Mutating a nanobody against a DUF488 family protein

The surface this nanobody covers is made of helices, neighbouring loops and a little strand, with many charged side chains and some hydrophobic ones. It belongs to a DUF488 family protein from the Terrabacteria group.

Target sequence: MSILLRRIYDENKTLGGHRVLIDRVWPRGISKEDAELDEWLKEIAPSPDLRKWFNHDPAKFNTFKEAYRKEIKANSEAQSKIQELKAVAADKRLILLFGAKDKEHNHAVVLKEIIEDK

Starting nanobody: EVQLVESGGGLVQPGGSLRLSCAASGFLNVEQSTIGWVRRAPGKGEELVARYNSIFDTTYYADSVKGRFTISADISKNTAYLQMNSLRVEDTAVYYCARVLYFDGSGYKVAIWGQGTLVTVSS

Modelled complex:
Amino acid sequence: MSILLRRIYDENKTLGGHRVLIDRVWPRGISKEDAELDEWLKEIAPSPDLRKWFNHDPAKFNTFKEAYRKEIKANSEAQSKIQELKAVAADKRLILLFGAKDKEHNHAVVLKEIIEDK
Amino acid sequence: EVQLVESGGGLVQPGGSLRLSCAASGFLNVEQSTIGWVRRAPGKGEELVARYNSIFDTTYYADSVKGRFTISADISKNTAYLQMNSLRVEDTAVYYCARVLYFDGSGYKVAIWGQGTLVTVSS
Repeated sequence: MSILLRRIYDENKTLGGHRVLIDRVWPRGISKEDAELDEWLKEIAPSPDLRKWFNHDPAKFNTFKEAYRKEIKANSEAQSKIQELKAVAADKRLILLFGAKDKEHNHAVVLKEIIEDK
Repeated sequence: EVQLVESGGGLVQPGGSLRLSCAASGFLNVEQSTIGWVRRAPGKGEELVARYNSIFDTTYYADSVKGRFTISADISKNTAYLQMNSLRVEDTAVYYCARVLYFDGSGYKVAIWGQGTLVTVSS
């Protein structure tokens, strides 16, 4: 299973793979043509309230992880999409794209753990 | 439970038209999913005929059907369609609605198959 995390604003060239944006809101300043996405999965992003509370604060990250996992558990559509992402990652490189500046403390890190059953 | 249910197949003469429908149910939302049509004919493998991504409003058509087939979706009915015009004998196949996980130049993968609907093009 090969899952890569890439900040959509920082990638300079496209790696081969299945490219999925996991942010709820479209990244400002990027056209759909330039993004070259295979999918945009808004429904698996953290709720607006959770994202606002977290506000990319590293000190809140562990609490954020627990809350985000709980949101996903309560959302059958999100769980269905995670099963699909697992199936893709079994066959080819899965690239999870996100907008957050902090590459170590964001929802993509948590989602990767969830897909990998960690 | 997620299901894809096709309808609209049948017997038609060459040059005729048919419209296939694919109603999605359960957690599958055509607005947020890539839906496609795959056909299987005797002596020919399977072929991804058309694919629609409603998020980006993009389509794919196999070269064998370009200009003759049109894929579309009605979000309010959670239904995808394949309009097949100028039908030819070689279009005779079982047509499956499919939730397509990915499509690239080397292949595709289907997560969910419909039951299939037979299209026979014969004089």

All structures and binding outcomes here are computational estimates, and none has been measured. Residues are numbered sequentially along each chain, not by an antibody scheme. Each trial mutates the current lead, the best design so far, and is compared with it.

What does methionine in place of Tyr102, in the binder's CDR3 loop, do to the starting design? The variant ranks worse and is dropped. Neither design can be placed reliably on the target, so contacts cannot explain the difference.

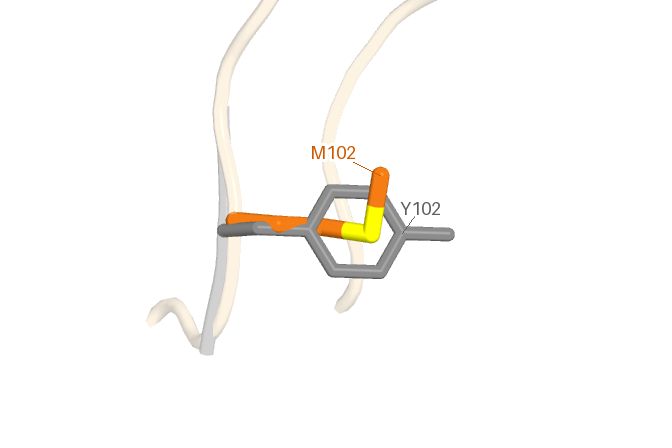
Methionine in place of Tyr102, with the old binder laid onto the new pose and no target residue near enough to draw; close-ups show old side chains gray, new ones orange and target residues blue. These views use one predicted model apiece and draw its polar contacts as dashes; the text follows the consensus of the predictions, so the two can differ.

How does the binder fare with leucine in place of Ile55 in CDR2 and asparagine in place of Lys109 in CDR3? It underperforms in silico, and the start remains the current lead. The binding geometry is still uncertain, and neither mutation can be singled out.

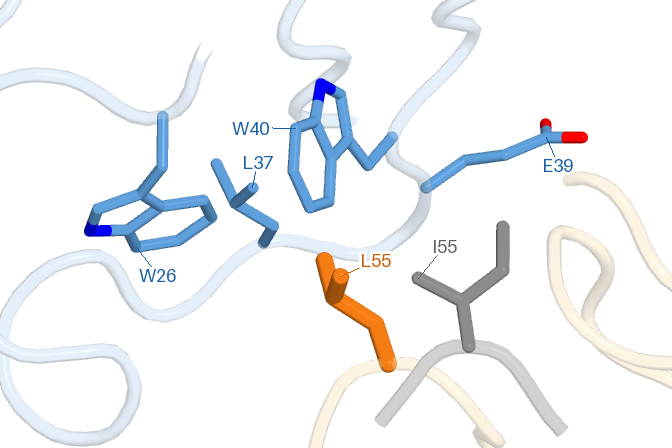
Leucine in place of Ile55, with target Trp26, Leu37, Glu39 and Trp40.

What happens with arginine in place of Thr58 in CDR2? Predicted affinity rises sharply, and this becomes the current lead. The previously uncertain complex now has a well-defined arrangement, in which Arg58 hydrogen-bonds to the backbone of target Leu37. The longer side chain may reach an anchor that threonine cannot.

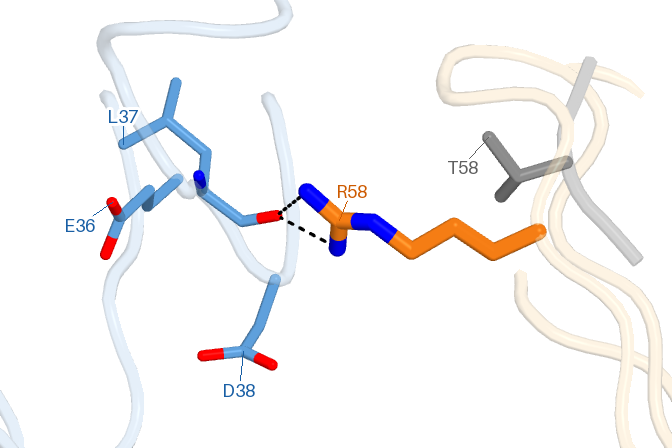
Arginine in place of Thr58, with target Glu36, Leu37 and Asp38.

What about proline in place of Arg99 together with tryptophan in place of Tyr102, both in CDR3? The pair ranks far worse and is discarded. In the current lead, Arg99 forms salt bridges with target Glu39 and Glu84, despite the nearby positive charge of target Lys81. Tyr102 rests against target Val88, Asp91 and Lys92 and hydrogen-bonds to Asp91. The variant has no dependable placement. Lost salt bridges, a loop constrained by proline or the bulkier ring could each contribute.

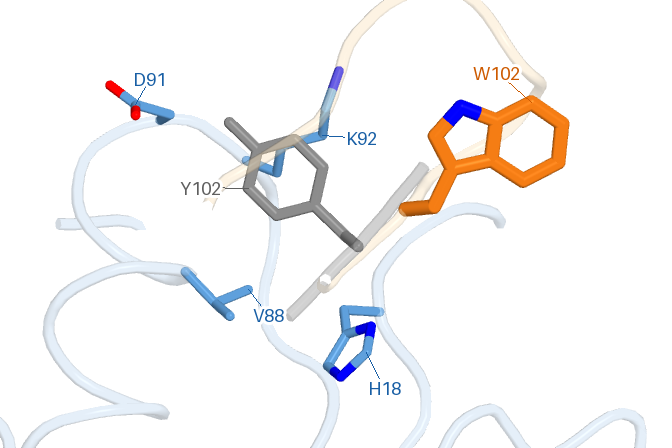
Tryptophan in place of Tyr102, with target His18, Val88, Asp91 and Lys92.

How does phenylalanine in place of Ile55 in CDR2 compare? It outperforms the current lead in silico and is carried forward with Arg58. Isoleucine only grazes target Lys32 and Trp40, whereas phenylalanine packs against both and against Trp26, and its backbone hydrogen-bonds to Lys32. An aromatic ring probably fills this tryptophan-lined patch better, even though binder Phe56 gives up its own contact with Lys32.

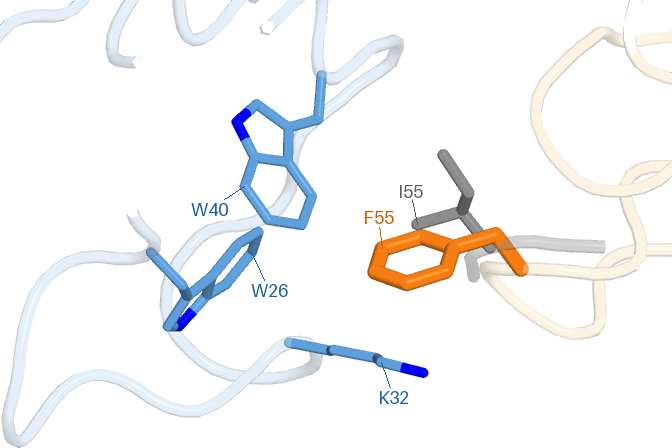
Phenylalanine in place of Ile55, with target Trp26, Lys32 and Trp40.

What follows from histidine in place of Lys109 in CDR3? By the model, the design is less likely to bind, so lysine stays. A salt bridge with target Asp91 gives way to a faint contact with target Ala87. Histidine, shorter and mostly uncharged, is presumably a poorer partner for the aspartate.

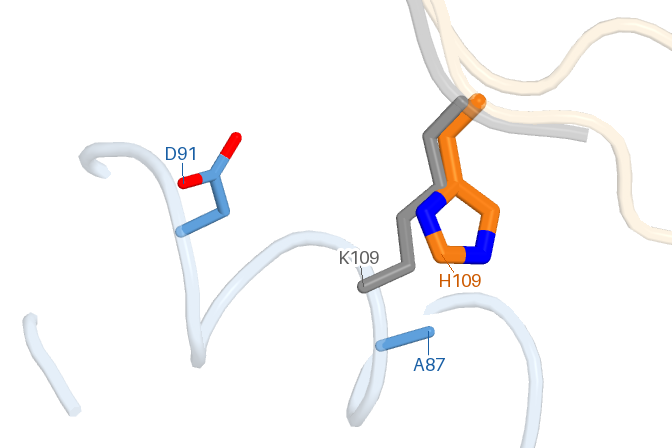
Histidine in place of Lys109, with target Ala87 and Asp91.

What is the effect of serine in place of Gln32 in the binder's CDR1? The design ranks about the same, and the current lead stands. Glutamine merely brushes target Trp40 and Lys42, and serine makes no lasting contact, so there seems to be little to lose here.

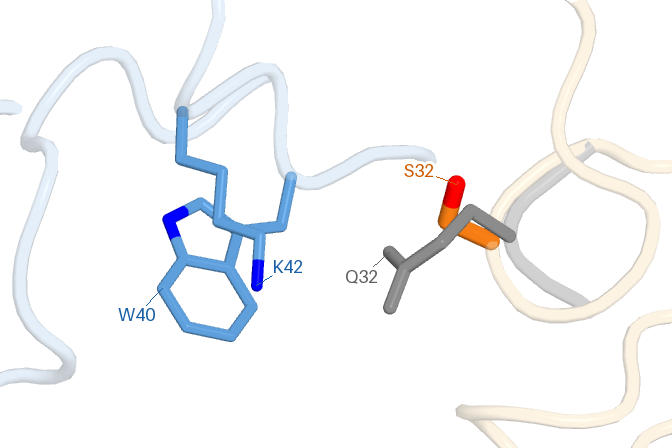
Serine in place of binder Gln32, with target Trp40 and Lys42.

What if methionine in place of Phe56 in CDR2 accompanies histidine in place of Lys109? Predicted affinity falls steeply, and neither is kept. Phe56 lies against target Leu37 and Glu39, while methionine shifts to Trp26 and Leu37. His109 again loses the salt bridge, only skimming target Ala87 and Asp91. A new salt bridge from binder Arg58 to target Asp38 does not compensate. Since histidine alone costs less, removing the Phe56 ring probably adds to the damage, though that mutation is not tested alone.

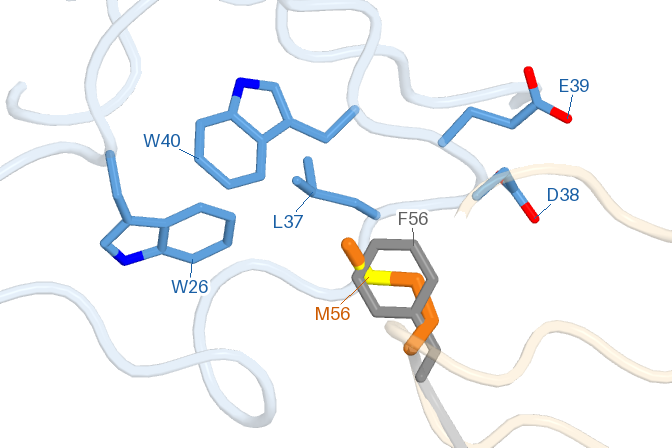
Methionine in place of Phe56, with target Trp26, Leu37, Asp38, Glu39 and Trp40.

Where does glycine in place of Ala111 in CDR3 leave the design? Predicted affinity is essentially unchanged, and alanine is retained. Its methyl group touches target Glu84, while glycine has no consistent contact, suggesting that this packing is worth little.

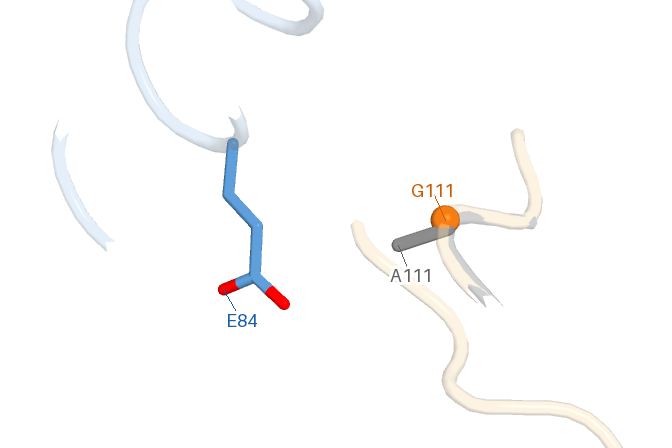
Glycine in place of Ala111, with target Glu84.

How does serine in place of Leu101 in CDR3 fare? It ranks far worse and is set aside. Leucine packs against target Glu84 and Val88, but serine makes only glancing contact with them and with His18. A small polar group probably cannot replace leucine's hydrophobic cover on this helix.

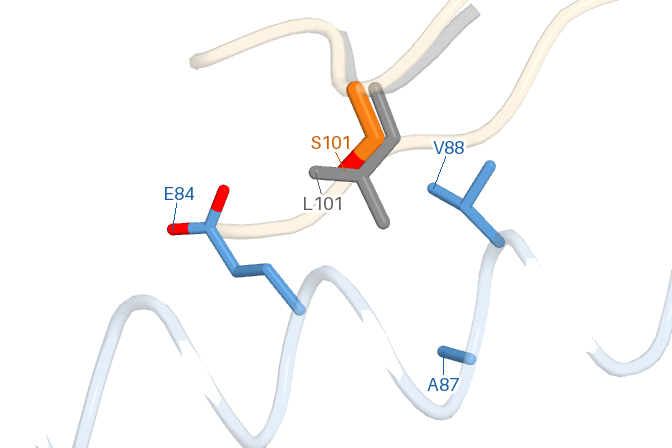
Serine in place of Leu101, with target Glu84, Ala87 and Val88.

What does aspartate in place of the binder's Tyr102 do? The model makes this design far less likely to bind, so tyrosine stays. Aspartate still touches target Lys92 and gains a salt bridge with it, but loses the packing against Val88 and Asp91 and the hydrogen bond to Asp91. The ion pair apparently cannot repay that loss, and a negative charge near Asp91 may add a penalty.

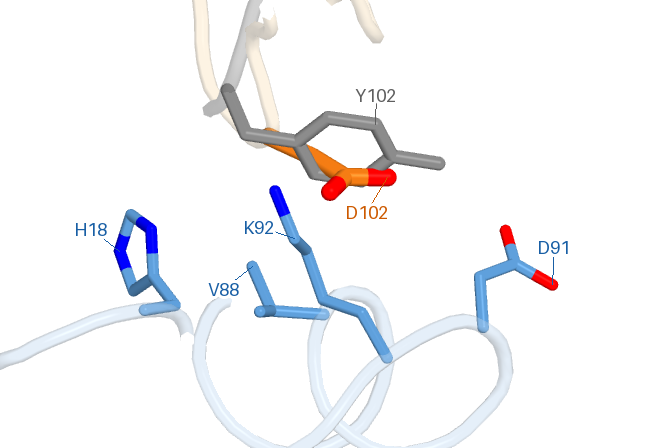
Aspartate in place of Tyr102, with target His18, Val88, Asp91 and Lys92.

And alanine in place of Tyr102? It underperforms in silico and is not kept. Tyrosine's contacts are replaced by a light touch on target His18, although binder Lys109 gains packing against target Asp91. The setback is smaller than with aspartate, suggesting that losing the tyrosine has one cost and introducing that charge another.

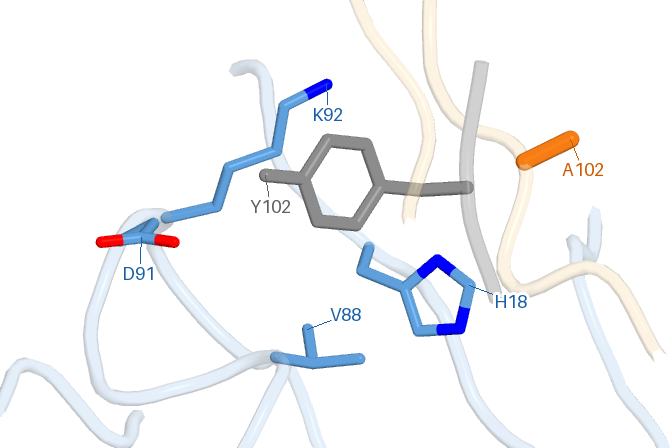
Alanine in place of Tyr102, with target His18, Val88, Asp91 and Lys92.

What comes of histidine in place of the binder's Ala111? Predicted affinity falls, leaving the current lead as it is. Both residues sit against target Glu84, so the contacts do not explain the result. As glycine is tolerated, the position may simply suit small residues.

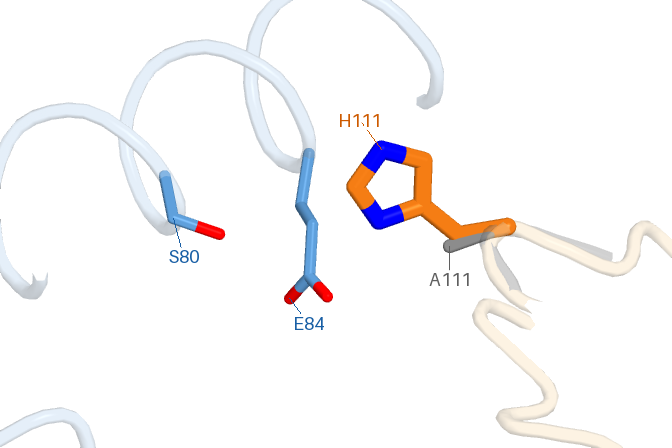
Histidine in place of Ala111, with target Ser80 and Glu84.

How does tyrosine in place of the binder's Arg58 compare? The two designs rank about level, and arginine remains. Tyrosine also hydrogen-bonds to the backbone of target Leu37, which suggests that reaching this backbone matters more than carrying a positive charge.

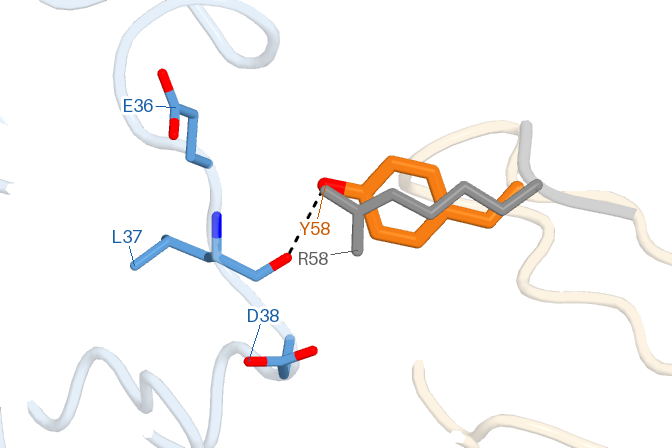
Tyrosine in place of Arg58, with target Glu36, Leu37 and Asp38.

What happens with serine in place of Asn29 in CDR1 and isoleucine in place of Tyr52 in CDR2? The pair ranks better and joins the current lead. Neither position contacts the target consistently, before or after, so the contacts offer no explanation. An effect on loop shape is possible, and neither mutation can take the credit alone.

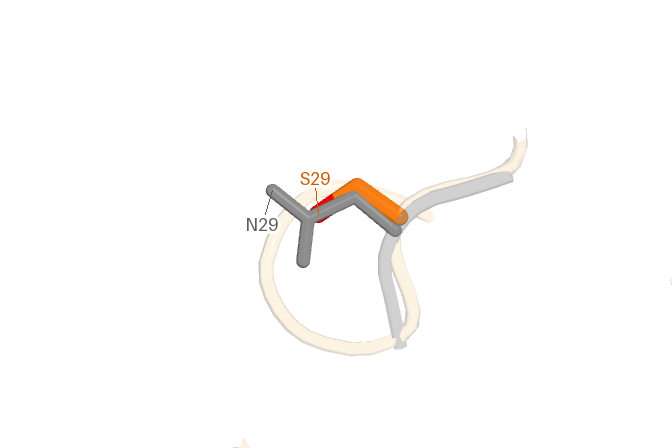
Serine in place of Asn29, with no target residue near enough to draw.

What does lysine in place of the binder's Tyr102 bring? It underperforms heavily in silico and is rejected. The packing against target Val88, Asp91 and Lys92 and the hydrogen bond to Asp91 disappear, leaving a marginal contact with His18. Repulsion from target Lys92 may contribute, and neither charge tried here appears to substitute for tyrosine's ring and hydroxyl.

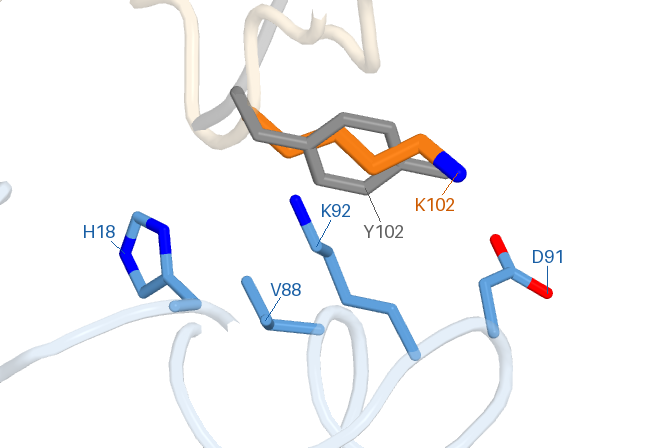
Lysine in place of Tyr102, with target His18, Val88, Asp91 and Lys92.

The best design overall carries serine in place of Asn29, isoleucine in place of Tyr52, phenylalanine in place of Ile55 and arginine in place of Thr58. It ranks far better than the start, and its interface is predicted with confidence.

Final nanobody: EVQLVESGGGLVQPGGSLRLSCAASGFLSVEQSTIGWVRRAPGKGEELVARINSFFDRTYYADSVKGRFTISADISKNTAYLQMNSLRVEDTAVYYCARVLYFDGSGYKVAIWGQGTLVTVSS

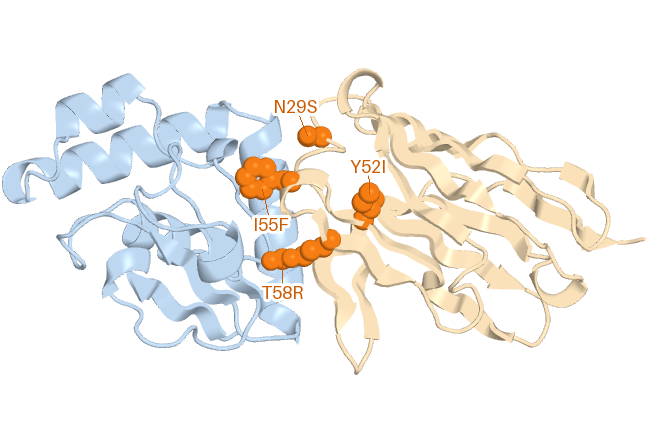
The whole final complex, with the target pale blue, the binder pale orange and side chains that differ from the start as orange spheres.

Against this target, the predictions favor an interface carried mainly by CDR2 and CDR3. In CDR2, they favor a long hydrogen-bond donor at position 58, arginine or tyrosine, to reach the backbone of target Leu37. They also favor phenylalanine at 55 against target Trp26, Lys32 and Trp40, and probably the ring of binder Phe56 beside it. Binder Ser29 and Ile52 are favored as a pair, for reasons that remain unclear.

In CDR3, the predictions favor hydrophobic Leu101 over target Glu84 and Val88, Tyr102 for both packing and a hydrogen bond to target Asp91, and positive Lys109 to pair with that same aspartate. The modelled interface also includes salt bridges from binder Arg99 to target Glu39 and Glu84 and from binder Asp104 to target Lys92, while CDR1's Phe27 lies against target Ser76, Glu77 and Ser80. None of these three positions is tested alone. The predictions argue against a small polar residue at 101, a charged or shortened side chain at 102, loss of the charge at 109 and added bulk at 111.